Engineer: The target is gamma-glutamylcyclotransferase from Aliidongia: MTTPRRYFAYGSNIVARQMTHRCPAARAVGHARLDGWRFRIMTRGFATIVPDPAAHVLGVVWALTPDCETALDRYEGVARSLYLKHEIPVEGFDTLVYVASDEAPGAPKPGYLEAIIAAAVERAFAPDYVAAELLPWLAR

The starting binder is a nanobody, numbered sequentially along its chain: QVQLQESGGGLVQAGGSLRLSCAASGNIDSDWLMGWYRQAPGKEREFVAGILRRRIYYADSVKGRFTISRDNAKNTVYLQMNSLKPEDTAVYYCAAFSFGEYRSYWGQGTQVTVSS

Folding the sequences together gives this model.
Amino acid sequence: MTTPRRYFAYGSNIVARQMTHRCPAARAVGHARLDGWRFRIMTRGFATIVPDPAAHVLGVVWALTPDCETALDRYEGVARSLYLKHEIPVEGFDTLVYVASDEAPGAPKPGYLEAIIAAAVERAFAPDYVAAELLPWLAR
Amino acid sequence: QVQLQESGGGLVQAGGSLRLSCAASGNIDSDWLMGWYRQAPGKEREFVAGILRRRIYYADSVKGRFTISRDNAKNTVYLQMNSLKPEDTAVYYCAAFSFGEYRSYWGQGTQVTVSS
């Protein structure tokens, strides 16, 4: 019997409509906190996370089918090493996380970060997280 | 189309107060996030404060000193700045974020200078 794959989303895949489009069989498990990482917009204008012992990332945990993981691997450009697959403990469970191979900071693609922030607000992510970790990137 | 116009900037001594205003024109939904950013000379633009309905957001550097508020009838957002410090010297920009359209709008900025 196959156990669903846990996946932690911190970027565009916290947007429910977008995640449903990409992975119709994925189920939201809940919100979670990933300690020791910090949100960043990387040089290509998309979200990533970078190691930072003083920070944390808020996101959504999804349960994936194998077909969902394959579709996400394509969207994340895993075959071209645009994002790399990590297995990271999230609230005590080994969890798939996509991390960009490029860590350098950049400006967000038009509309991209706005969608992430709108979803974070709708999901009632802590106001201090939104203010400290997301809103600053709108100025780039 | 939305246009934002800041006012209320100027020169003030350390410890003083200023109130910035941002008048918005165009079709602003009450569900837009309105906010303030600032840019000091030689530094990147940084977030200061934001308001969405009753949710209020502050940068750590201004908590307890600055207050954001909104008058929906006047389509205006305010930034009350108290206990001003020289490091608050910057151009202050009003911003509006339409999360339904996934778009952001910016004002031209107003200069705030805090003398020691």

Analyst: All structures and binding outcomes here are computer predictions, not measurements.

Engineer: Would you keep the binder mutation L52->N or drop it?

Analyst: Keep it; predicted binding improves, and this design becomes the parent. In CDR2, L52 rests against target V121, which the polar asparagine only grazes. Elsewhere, binder L33 gains contact with target L135, and binder R55 with target P127, so the benefit may come from how the neighbours settle.

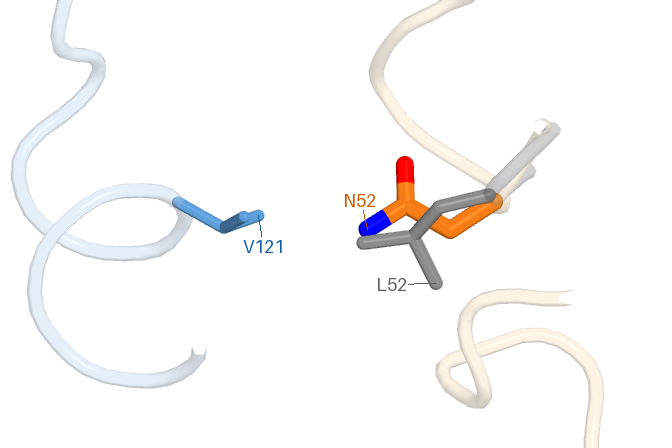
L52->N beside target V121, with the old side chain gray, the new one orange and the target blue. These views use one predicted model apiece and draw its polar contacts as dashes; only those that persist from model to model count as bonds in the text.

Engineer: Is F97->R with S104->N a neutral change for binding?

Analyst: No, it's predicted to be highly detrimental. In the parent's CDR3, F97 has no stable contact, while S104 hydrogen-bonds to target E114. The design cannot be placed reliably on the target, so contacts don't explain the loss, and neither mutation can be singled out.

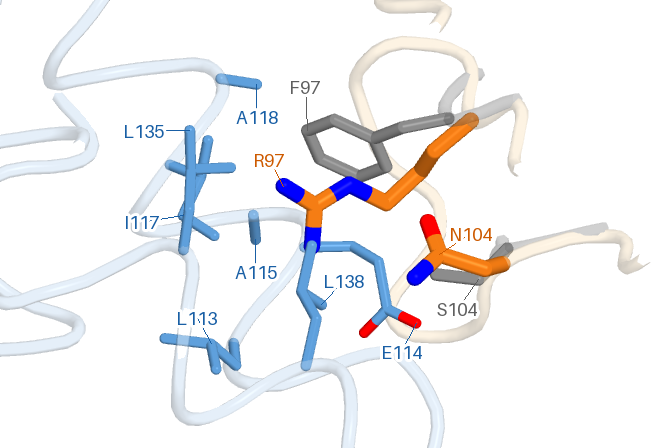
F97->R and S104->N laid onto the parent's pose, near target E114, I117 and L138.

Engineer: Could S104->T cost the binder some of its grip?

Analyst: No, the modelled grip stays about as before, and the parent is unchanged. Threonine adds a methyl group but retains a hydroxyl, and the hydrogen bond to target E114 survives.

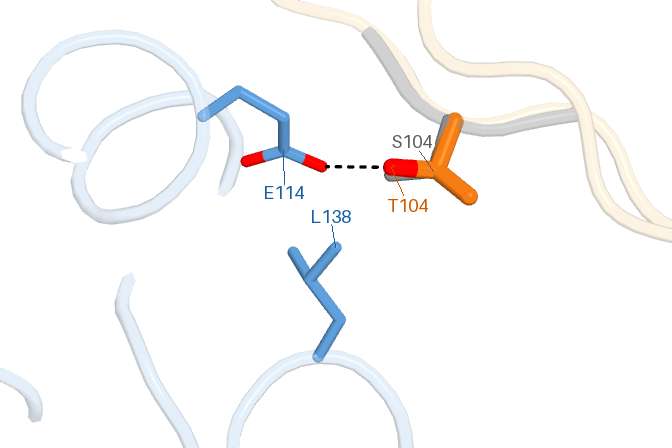
S104->T with target E114 and L138.

Engineer: With R54->Q, Y58->E and S104->N, does the binder still hold on as well?

Analyst: No, it's predicted to hold on far less well. Binder positions 54 and 58 skim the target before and after, and binder Y57 gains contact with target V121. Asparagine at 104, however, loses the hydrogen bond to target E114. That is a plausible cause, though the two charge changes could also matter.

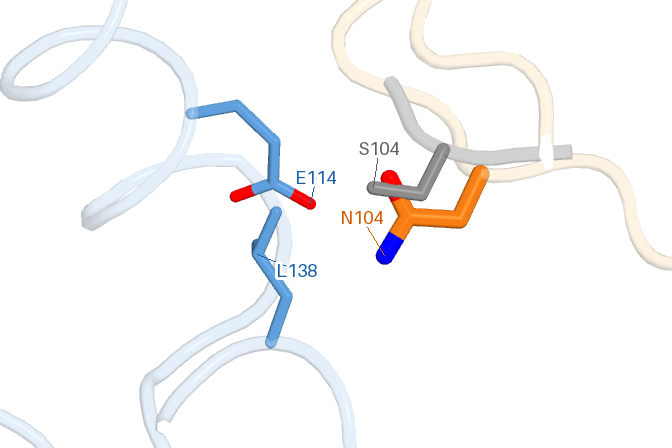
S104->N with target E114 and L138.

Engineer: Would you anticipate weaker binding from Y57->W?

Analyst: Yes, much weaker binding is expected. Y57, in CDR2, lies against a largely nonpolar helical patch of target P127, V130, A131 and L135. Tryptophan touches all of these and adds target V121, so the contacts alone don't explain the drop. Its larger ring may fit the patch awkwardly.

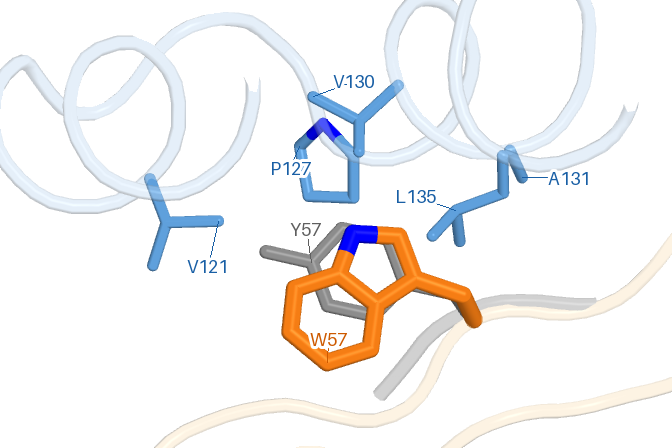
Y57->W with target V121, P127, V130, A131 and L135.

Engineer: Describe how the S30->D design binds compared with the parent.

Analyst: It's predicted to bind much as the parent does, and isn't carried forward. Neither serine nor aspartate at this CDR1 position engages the target consistently, which probably explains why the added charge matters little.

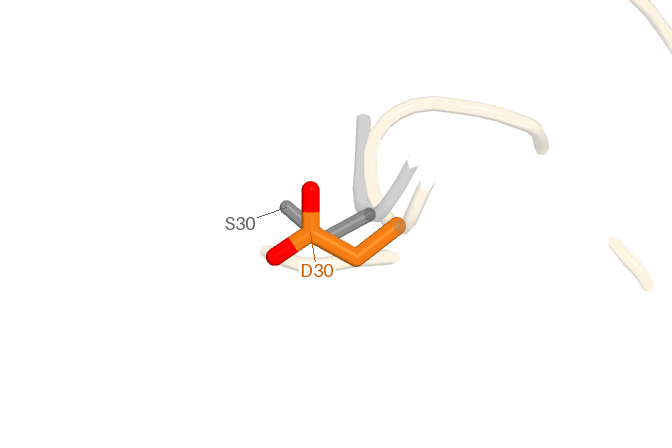
S30->D, with no target residue close enough to draw.

Engineer: Would you keep R103->Y or drop it?

Analyst: Drop it; computed binding suffers badly. Binder R103 only brushes target E114, and tyrosine makes no lasting contact, but neighbouring binder S104 also loses its hydrogen bond to that glutamate. The arginine may help position CDR3, or supply favourable positive charge near the acid.

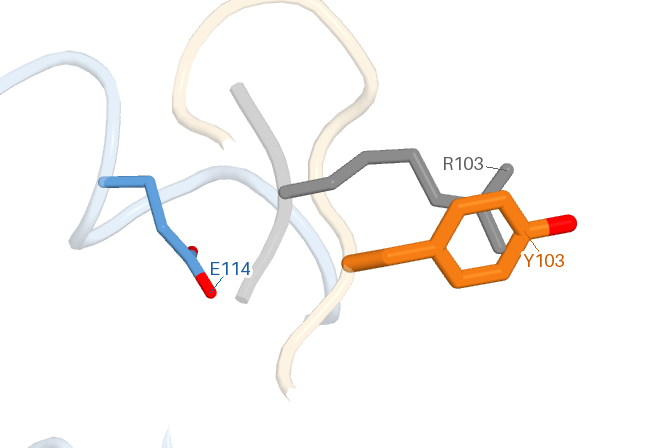
R103->Y with target E114.

Engineer: Is S104->R neutral as far as binding goes?

Analyst: No, it's strongly detrimental in the prediction. In place of serine's hydrogen bond, arginine forms a salt bridge with target E114. It also leans on target L138 and hydrogen-bonds to its backbone. These contacts look attractive and don't account for the loss; perhaps the site accommodates a long side chain poorly.

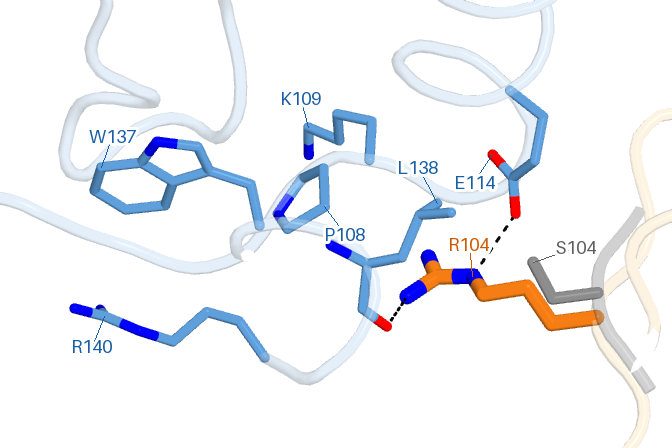
S104->R with target E114, W137, L138 and R140.

Engineer: Could N52->H with S104->T loosen the grip?

Analyst: No, the predicted grip is about the same, so the parent stays. Histidine, like asparagine, only grazes target V121, and threonine again preserves the hydrogen bond to target E114.

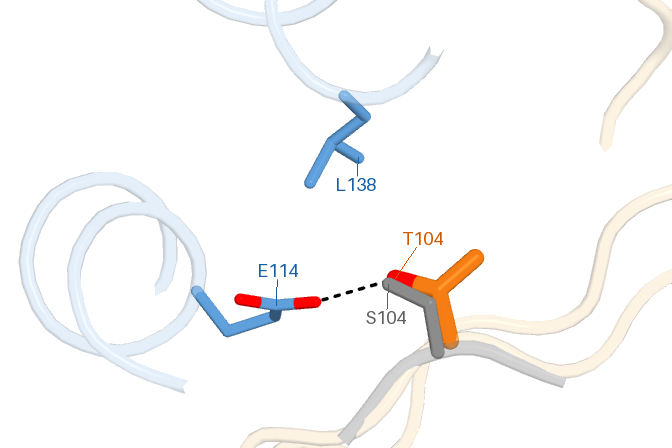
S104->T beside target E114 and L138.

Engineer: Does a design with Y57->M and R103->A hold on as well as the parent?

Analyst: No, it's expected to hold on far less well. It gives up the ring that covers target P127, V130, A131 and L135, and the arginine near target E114. Either could matter, but no trustworthy bound arrangement emerges to show what the replacements do.

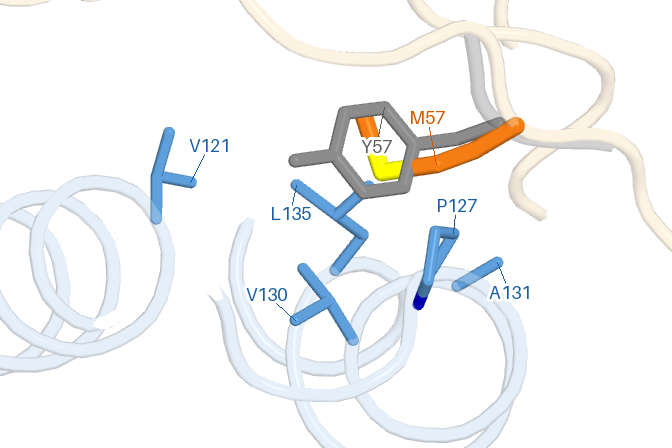
Y57->M laid onto the parent's pose, near target P127, V130, A131 and L135.

Engineer: Would you anticipate that F99->W binds less well than the parent?

Analyst: Yes, far weaker binding is predicted. F99, in CDR3, sits against target A118, and tryptophan extends along the same helix to target E114 and I117. The wider contact doesn't explain the result, though the extra bulk may keep the loop from seating comfortably.

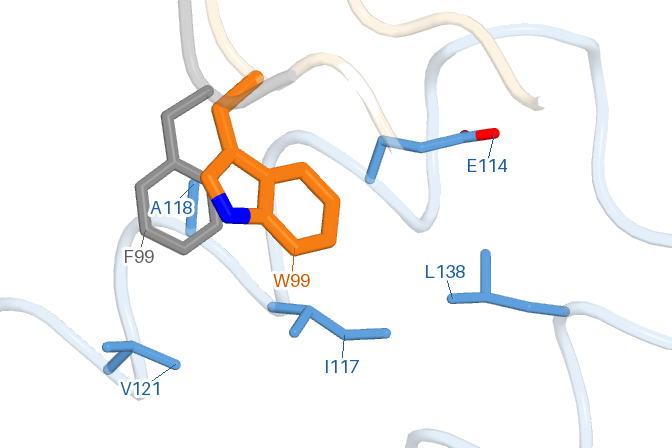
F99->W with target E114, I117 and A118.

Engineer: Describe how a design with R55->T, F97->I and F99->L compares with the parent.

Analyst: It's predicted to bind more tightly, and becomes the new parent. Binder T55 keeps arginine's contact with target P127. Binder I97 meets target E114 and L138, where phenylalanine has no stable partner. Binder L99 retains target A118 and adds V121, while binder Y102 also reaches target A118. Smaller aliphatic side chains may nestle better against these helices, but the credit belongs to the three mutations together.

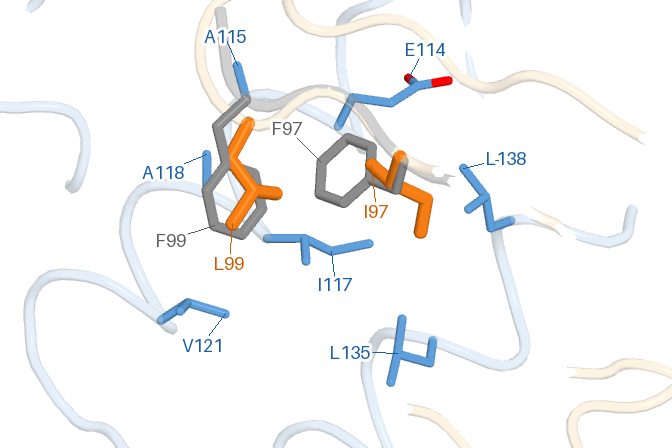
F97->I and F99->L with target E114, A118, V121 and L138.

Engineer: Would you keep or drop the combination of I56->L, Y57->T and Y102->D?

Analyst: Drop it; predicted binding falls sharply. Binder position 56 loses its faint touch on target P127. Threonine at 57 retains only target A131 from tyrosine's patch. Binder Y102 spans target G111, E114, A115 and A118, whereas aspartate reaches only A115 and brings negative charge near the glutamate. Binder Y37 gains target L138, but the salt bridge from binder K63 to target D128 disappears. Losing both broad rings probably hurts, though the effects can't be separated.

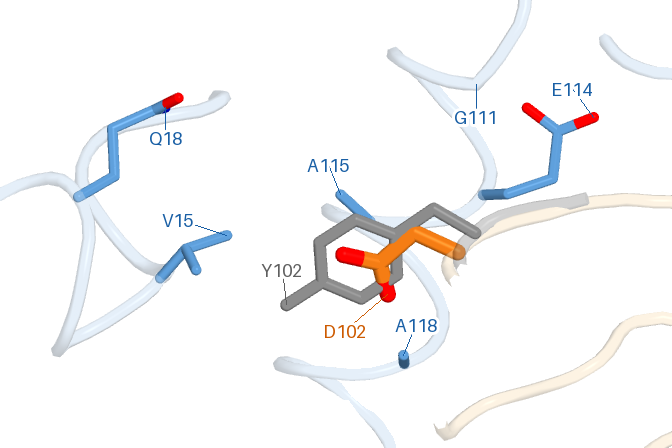
Y102->D with target G111, E114, A115 and A118.

Engineer: Is R54->S with S104->T a neutral change?

Analyst: No, it's predicted to be beneficial, and this design becomes the parent. Binder R54 hardly reaches target V121, and serine has no stable contact. Binder T104 keeps the hydrogen bond to target E114 and adds a backbone hydrogen bond to it, which may anchor CDR3. Since S104->T alone is about neutral on the earlier parent, the gain could depend on R54->S or on the mutations adopted in between.

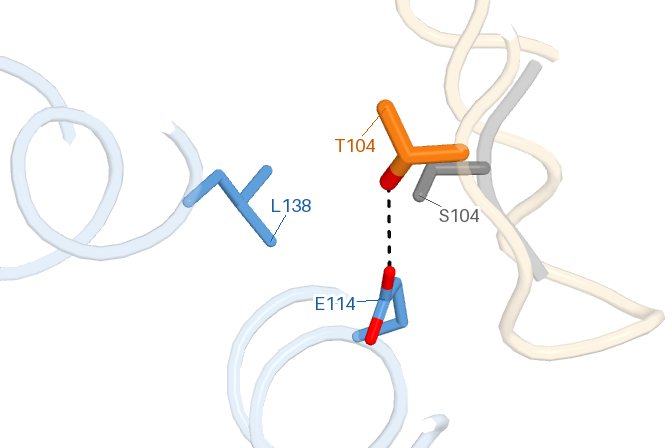
S104->T next to target E114 and L138.

Engineer: Could Y57->E cost the binder some grip?

Analyst: Yes, the modelled grip loosens greatly, so the parent stays. Glutamate keeps target P127 and A131 but loses V130 and L135. Although binder W106 gains target L138, binder Y37 stops packing against target L135, and binder K63 loses its salt bridge to target D128. An acid probably suits this nonpolar patch poorly, especially with that aspartate nearby.

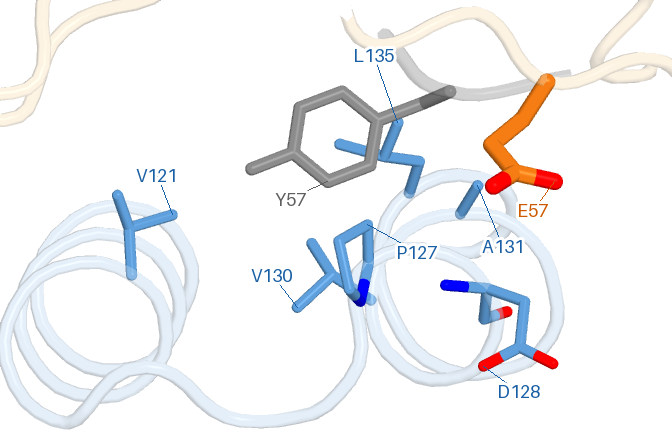
Y57->E with target P127, D128, V130, A131 and L135.

Engineer: Which design is best overall?

Analyst: The one carrying L52->N, R54->S, R55->T, F97->I, F99->L and S104->T. Its interface is confidently modelled, and it's predicted to bind far better than the start.

Its sequence is: QVQLQESGGGLVQAGGSLRLSCAASGNIDSDWLMGWYRQAPGKEREFVAGINRSTIYYADSVKGRFTISRDNAKNTVYLQMNSLKPEDTAVYYCAAISLGEYRTYWGQGTQVTVSS

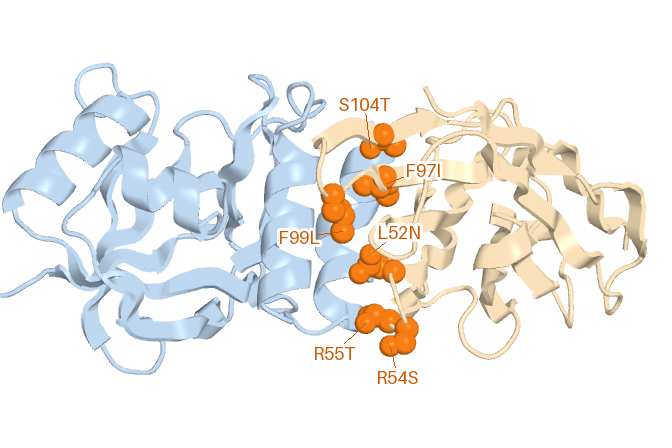
The final complex, with the target pale blue, the binder pale orange and side chains that differ from the start as orange spheres.

Engineer: What does this target want from a binder?

Analyst: The predictions favor well-fitted nonpolar contact along its helices, with a few polar anchors. On the binder, that means tyrosine at 57 over target P127, V130, A131 and L135, and tyrosine at 102 over target G111, E114, A115 and A118. Position 104 does best with a small hydroxyl side chain bonded to target E114. Medium aliphatic residues at 97 and 99 appear to suit target L138, A118 and V121, though that evidence comes from a combined change. At 52, asparagine is favored over leucine.

The framework contributes too: binder Y37, R45, F47 and W106 cover the target stretch from A131 to A139, while binder K63 and E44 form salt bridges with target D128 and R140, respectively.

The predictions argue against replacing binder Y57 or R103, against tryptophan at 99 and arginine at 104, and, less certainly, against asparagine at 104 and aspartate at 102. A larger side chain that touches more of this target can still be predicted to bind much worse.